# Reading a nanobody interface through its side chains

The target is a response regulatory domain-containing protein from a Planctomycetales bacterium.

Target sequence: MQVVICERDGRWAAALRRHWPETLPPIREVRGLALCSQEDLRRPENVFAVEATLSNAGDLATWLRSLGFGCRSARILVLSTVALRSWEWLWREAGAVHVVYRRRDMSEVVRMLQRQEQEFPTPPTSPLAELMPLLPWPEDASPT

Starting nanobody: EVQLVESGGGLVQAGGSLRLSCVASGITISNLWMAWYRQPPGNERDWVATIVRDMAAYADSVKGRFTVSRDNAKNTLYLQMNSLEPEDTATYYCWDVNRKIWGQGTLVTVSS

Predicted starting complex, target first:
């Protein structure tokens, strides 16, 4: 599992590191969607957390949708603010599995990531497992 | 072959209106995720609006002035642009988000 944080200034990564257990891989930080697009988005075990801003909210949705079409497997979280809550519908429609509104909510994100790394086939109680049916990826990769 | 062809651009004075069309061929655009982008002279493409099913979202700079819609019978995406400002001067592109296909663009010039 690789965890990639796409953000402007590292504040989200710092918040995650405050509660980051030794059992999770190091956080990789990337600046901007263009650099984020160069990462390995095809692996289902990878998690990307992407900062939303007022200036990128629509481009973020376009970027998310383009990943879901054609077999994207990585799970994408949106790191937002309360001021952008009205955009959540668009990001979720585009394929975001979770939206985080405050840096103090990072312990919940850390717990979700711990469950994903420990256990895999799809456990019924995993929060990410409950979000997985919303991902389009099995249809576009689909063999059968 | 899938093609998107924009039209309806031109020269208009500030405060005026234009309607852009994007005619699709080779696909049916009903319910698809479609977007409008614009590229001001010498700048990067900026997101303008998105339509998916019957819902739409707009950039703050155009909200209230621009409306995206589609006509399924004509397989055409529209962008109605009202209260145009010189800052709206750009080449406008429609975009099929799923297939990553751009149209050729249509130039809009807004004079003061």
């Amino acid at each position: 599992m690789q965890v990639v944080i796409c953000e402007r200034d590292g504040r989200w990564a710092a918040a995650l590191r405050r509660h980051w257990p030794e059992t999770l891989p190091p956080i990789r930080e990337v600046r901007g969607l263009a650099l984020c697009s160069q990462e390995d988005l095809r692996r289902p075990e990878n998690v990307f957390a992407v900062e939303a801003t007022l200036s990128n909210a629509g481009d973020l949705a376009t970027w998310l949708r383009s990943l879901g079409f054609g077999c994207r497997s990585a799970r994408i979280l949106v790191l937002s603010t309360v001021a952008l809550r009205s955009w959540e519908w668009l990001w979720r429609e585009a394929g975001a599995v979770h939206v985080v509104y405050r840096r103090r909510d990072m312990s919940e994100v850390v717990r979700m990531l711990q469950r994903q790394e420990q256990e895999f086939p799809t456990p019924p109680t995993s929060p990410l497992a409950e979000l997985m049916p919303l991902l389009p990826w099995p249809e576009d990769a689909s063999p059968t | 072959e899938v093609q998107l062809v924009e039209s309806g651009g031109g020269l208009v004075q500030a405060g005026g209106s234009l309607r852009l069309s994007c005619v699709a061929s080779g696909i049916t655009i009903s319910n698809l995720w479609m977007a409008w982008y614009r590229q001001p002279p010498g700048n990067e493409r900026d997101w303008v609006a998105t339509i998916v099913r019957d819902m739409a979202a707009y950039a703050d700079s155009v909200k209230g002035r621009f409306t995206v819609s589609r006509d399924n019978a004509k397989n055409t995406l529209y962008l109605q642009m009202n209260s145009l400002e010189p800052e709206d001067t750009a080449t406008y592109y429609c975009w099929d988000v799923n297939r990553k296909i751009w149209g050729q663009g249509t130039l809009v010039t807004v004079s003061s």

The site is mostly helical. One stretch of the target supplies Gly58, Asp59, Ala61, Thr62, Arg65 and Ser66, and another supplies Trp87, Trp89, Leu90, Glu93 and Ala94, with Leu54 in a loop. Both chains are numbered sequentially, so nanobody positions may differ from standard antibody numbering.

All structures and outcomes here come from a structure prediction model, and real binding may behave differently. Each variant mutates the parent, meaning the best nanobody so far.

## 1. What does Ala56 to Phe do?

Ala56, in the nanobody's CDR2 loop, only grazes the target's Trp89. With Phe there, the variant underperforms the parent in silico and is dropped. The model cannot place it reliably, perhaps because the large ring lacks room.

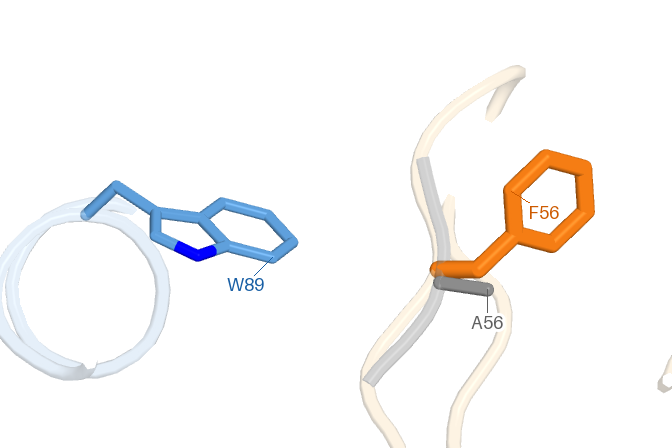
Ala56 to Phe beside target Trp89, with the old side chain in gray, the new one in orange and the target in blue. In every panel, a dashed line is a polar contact in that particular model; some don't hold up in repeat predictions, and the text doesn't count them.

## 2. How does Lys100 to His compare?

Lys100 in CDR3 rests against the target's Ser66. The mutation is predicted to be neutral, so Lys stays. His keeps that contact and hydrogen bonds to the Ser66 backbone, while the nanobody's Trp95 and Val97 gain contacts with target Thr62 and Ser66, respectively. Extra contacts do not necessarily make a better design.

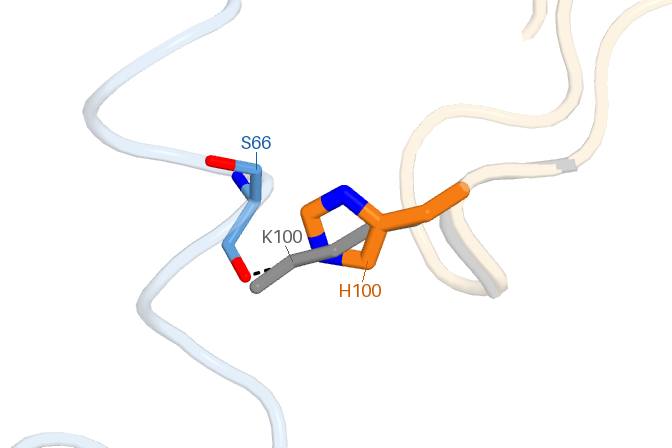
Lys100 to His beside target Ser66.

## 3. What follows from Asn98 to Ser with Arg99 to Asp?

In CDR3, Asn98 hydrogen bonds to the target's Arg65 and touches its Phe69, while Arg99 has no lasting contact with the target. Predicted binding is stronger with the pair, and this variant becomes the parent.

Ser98 keeps the hydrogen bond but loses Phe69, and Asp99 finds no regular partner either. Trading a positive charge for a negative one may suit a loop near Arg65, but neither mutation can be credited alone.

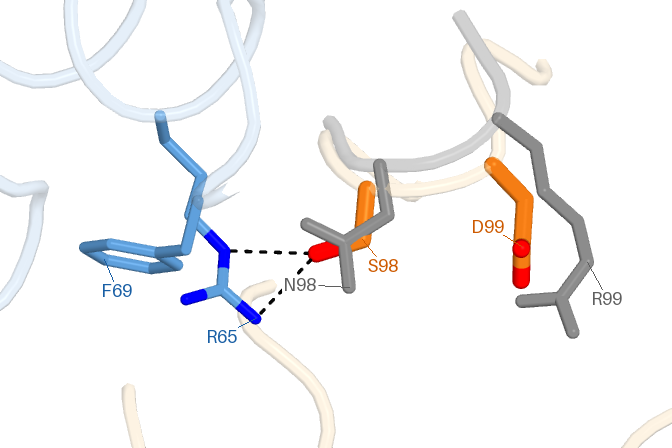
Asn98 to Ser and Arg99 to Asp, with target Arg65 and Phe69.

## 4. What happens with Val52 to Phe?

Val52 in CDR2 sits against the target's Trp89 and Glu93. The variant scores far below the parent. No dependable binding arrangement emerges, which suggests that a space suited to compact Val cannot take an aromatic ring.

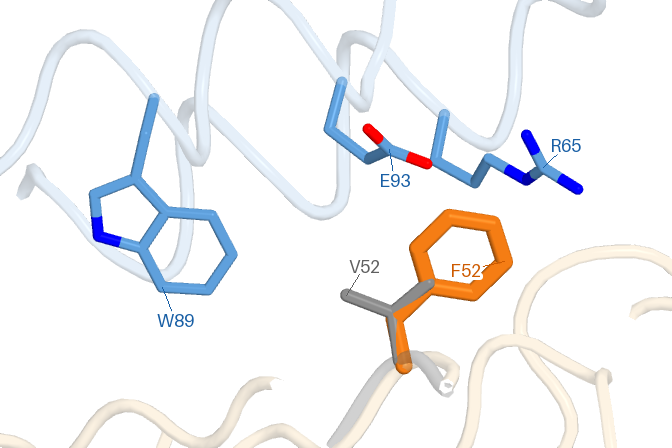
Val52 to Phe laid onto the parent's pose, with target Arg65, Trp89 and Glu93.

## 5. How does Val97 to Ile fare?

Val97 in CDR3 packs against the target's Thr62 and Arg65, and Ile adds one carbon. The mutation is predicted to diminish binding, so Val remains. Ile touches the same residues, leaving the decline unexplained by contacts.

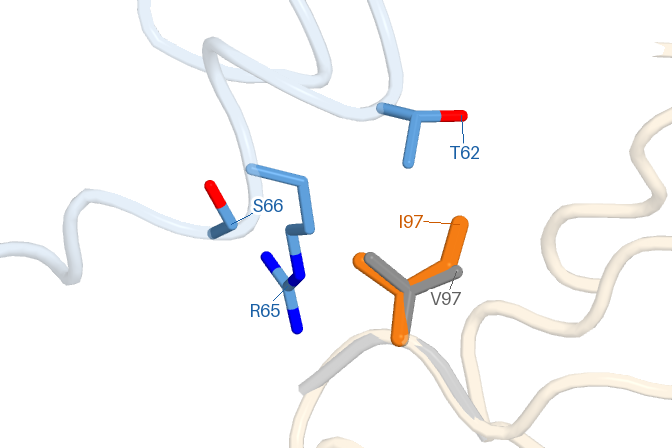
Val97 to Ile, with target Thr62, Arg65 and Ser66.

## 6. What about Val97 to Met?

Met puts a longer, unbranched chain where Val97 meets the target's Thr62 and Arg65. Predicted binding is much weaker, and the model is unsure where the nanobody sits. Together with the Ile result, this hints at a tight space that prefers a small side chain.

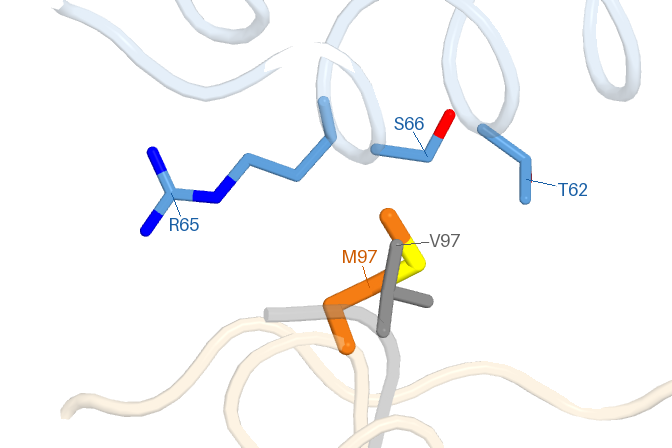
Val97 to Met, with target Thr62, Arg65 and Ser66.

## 7. What do Trp33 to Arg and Val52 to Thr do together?

Trp33 in CDR1 spans both helical stretches, touching the target's Ala61, Arg65, Leu90, Glu93 and Ala94. The nanobody's Val52 meets target Trp89 and Glu93. The pair is predicted to be strongly deleterious and is discarded.

The modelled complex is uncertain. Both mutations make nonpolar positions more polar, and Arg would bring positive charge close to target Arg65, so either could be responsible.

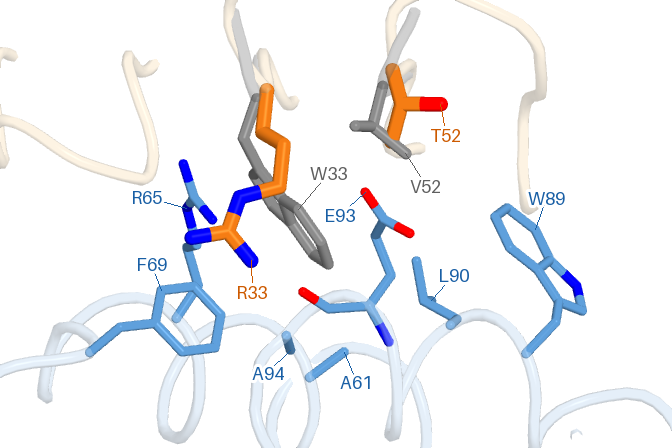
Trp33 to Arg and Val52 to Thr laid onto the parent's pose, with target residues including Arg65, Trp89, Leu90 and Glu93.

## 8. Where do Trp33 to Tyr and Ser98 to Tyr lead?

Trp33 covers the target patch around Ala61 and Leu90, and the nanobody's Ser98 hydrogen bonds to target Arg65. This variant underperforms in silico by a wide margin, with no trustworthy placement. Burying a hydroxyl at 33 or crowding position 98 might be the cause, but the two cannot be separated here.

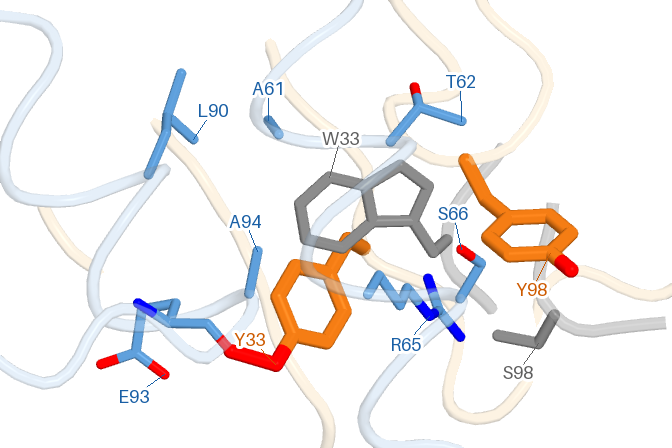
Trp33 to Tyr and Ser98 to Tyr, with target residues including Ala61, Arg65, Ser66 and Leu90.

## 9. What is the effect of Met55 to Val?

Met55 in CDR2 lies against the target's Trp89. The variant scores below the parent, which keeps Met. Val still reaches Trp89, so no lost partner accounts for the result. A flexible Met may simply fit the broad ring better.

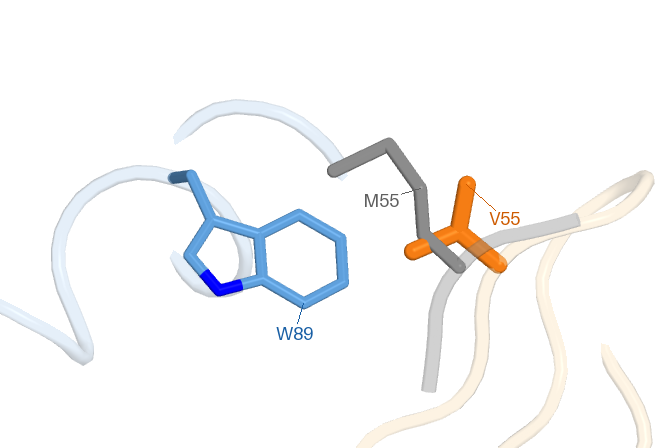
Met55 to Val beside target Trp89.

## 10. How does Arg53 to Tyr turn out?

Arg53 in CDR2 forms a salt bridge with the target's Glu93. Tyr is predicted to diminish binding sharply, and the model settles on no convincing complex. A neutral side chain cannot replace the charge pairing, which is the likely cost.

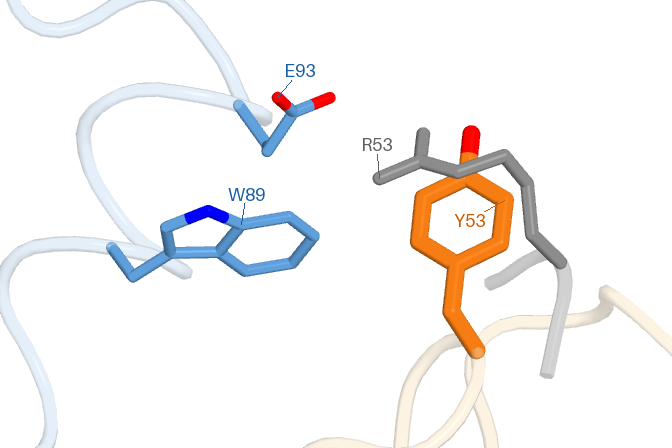
Arg53 to Tyr, with target Trp89 and Glu93.

## 11. What does Trp33 to Val change?

This mutation acts alone on the ring that contacts target Ala61, Arg65, Leu90, Glu93 and Ala94. Predicted binding is far weaker, and the nanobody's position becomes doubtful. Val is hydrophobic but probably too short to cover the patch.

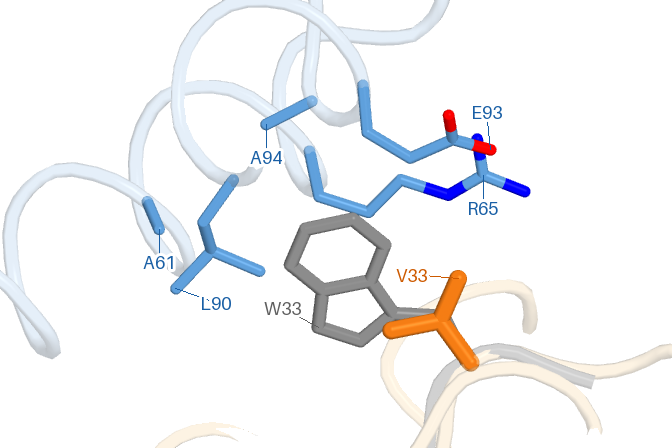
Trp33 to Val laid onto the parent's pose, with target Ala61, Arg65, Leu90, Glu93 and Ala94.

## 12. What does Trp33 to Phe change?

Here a single ring replaces the double ring of Trp33 against that same target patch. The variant outperforms the parent in silico and takes its place.

Phe33 retains all the partners of Trp. The contacts do not explain the gain, though a smaller, wholly nonpolar ring may sit more comfortably between the helices.

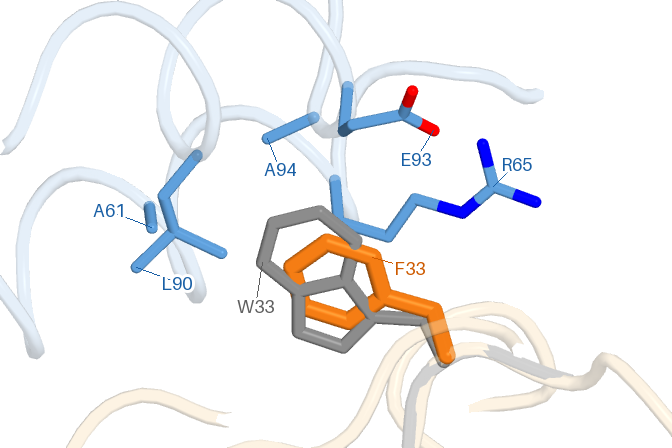
Trp33 to Phe, with the old binder laid onto the new pose beside target Ala61, Arg65, Leu90, Glu93 and Ala94.

## 13. What comes of Ser98 to Asp?

Ser98 offers a neutral hydrogen bond to the target's Arg65. Asp is predicted to boost binding and is carried forward.

The hydrogen bond becomes a salt bridge, and the nanobody's Phe33 also picks up target Thr62. Pairing a carboxylate with the positively charged Arg65 is the likely source of the benefit.

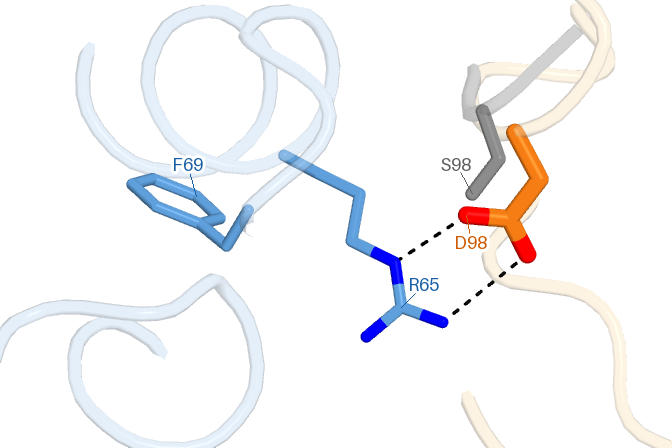
Ser98 to Asp, with target Arg65 and Phe69.

## 14. How does Arg53 to Phe compare?

In the new parent, Arg53 still pairs with the target's Glu93. The Phe variant scores far below it. The ring touches Glu93 but cannot form a salt bridge. As with Tyr, the implication is that bulk is a poor substitute for positive charge here.

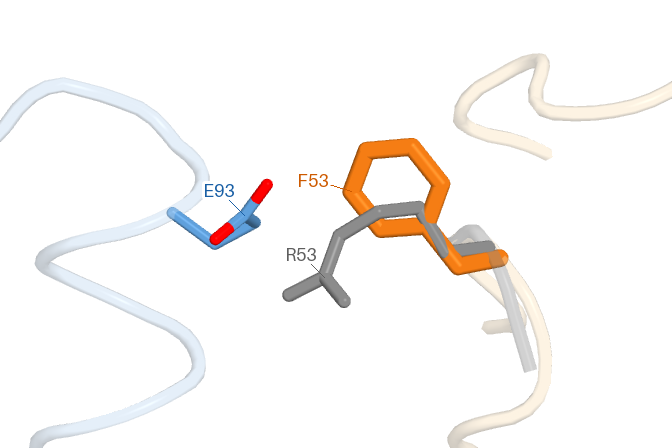
Arg53 to Phe beside target Glu93.

## 15. What happens with Phe33 to Leu?

Phe33 now contacts the target's Ala61, Thr62, Arg65, Leu90 and Ala94. Leu is predicted to be highly deleterious, so Phe stays. Only the contacts with Arg65 and Ala94 survive. Read alongside the Val result, this suggests that the patch needs the breadth of a flat ring as well as hydrophobicity.

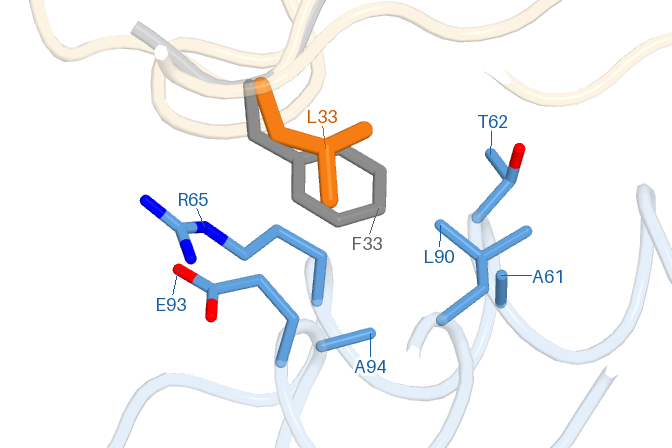
Phe33 to Leu, with target Ala61, Thr62, Arg65, Leu90, Glu93 and Ala94.

## 16. How does Tyr58 to Leu fare?

The nanobody's Tyr58, in CDR2, only brushes the target's Trp87. Predicted binding is about the same, and the parent is retained. Leu makes equally marginal contact, so this position probably contributes little with either side chain.

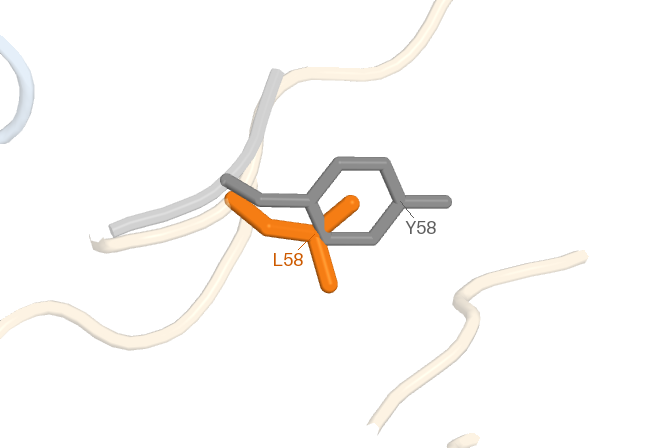
Tyr58 to Leu, with no target residue close enough to be drawn.

## The resulting design

The best design is variant 13. Relative to the start, it carries Trp33 to Phe, Asn98 to Asp (by way of Ser) and Arg99 to Asp. Its predicted binding is much stronger, and the model is confident in its interface.

Final nanobody: EVQLVESGGGLVQAGGSLRLSCVASGITISNLFMAWYRQPPGNERDWVATIVRDMAAYADSVKGRFTVSRDNAKNTLYLQMNSLEPEDTATYYCWDVDDKIWGQGTLVTVSS

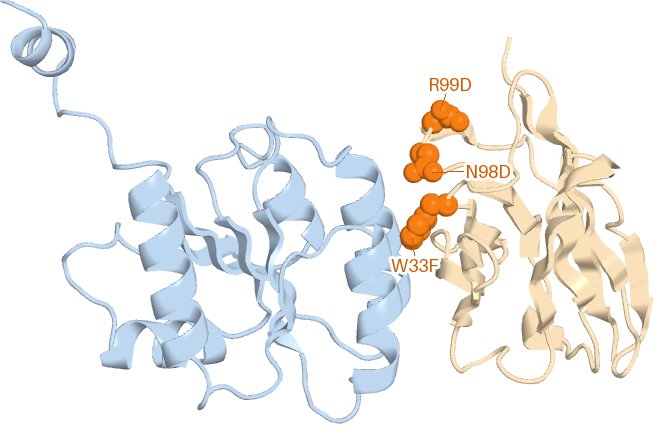
The whole final complex, with the target in pale blue, the nanobody in pale orange and side chains that differ from the start as orange spheres.

## What this target wants from a binder

The predictions favor an aromatic ring supported by complementary charges. At nanobody position 33, Phe does best among the residues tried, covering target Ala61, Thr62, Arg65, Leu90 and Ala94. Positive Arg53 pairs with the target's Glu93, and negative Asp98 with its Arg65. The nanobody's Asp99 is also retained, though its own contribution is never isolated.

Around this core, the model prefers compact Val at nanobody positions 52 and 97, and Met at 55 against target Trp89. The framework takes part too, although no variant tests these contacts: Tyr37 hydrogen bonds to target Asp59 and Thr62, and Trp47 lies against target Gly58 and Trp87.

The predictions argue against aliphatic side chains such as Val or Leu at 33, uncharged aromatics at 53, added bulk at 52 or 97, and shortening Met55 to Val. Nanobody positions 58 and 100 look more forgiving, at least for Leu and His, respectively.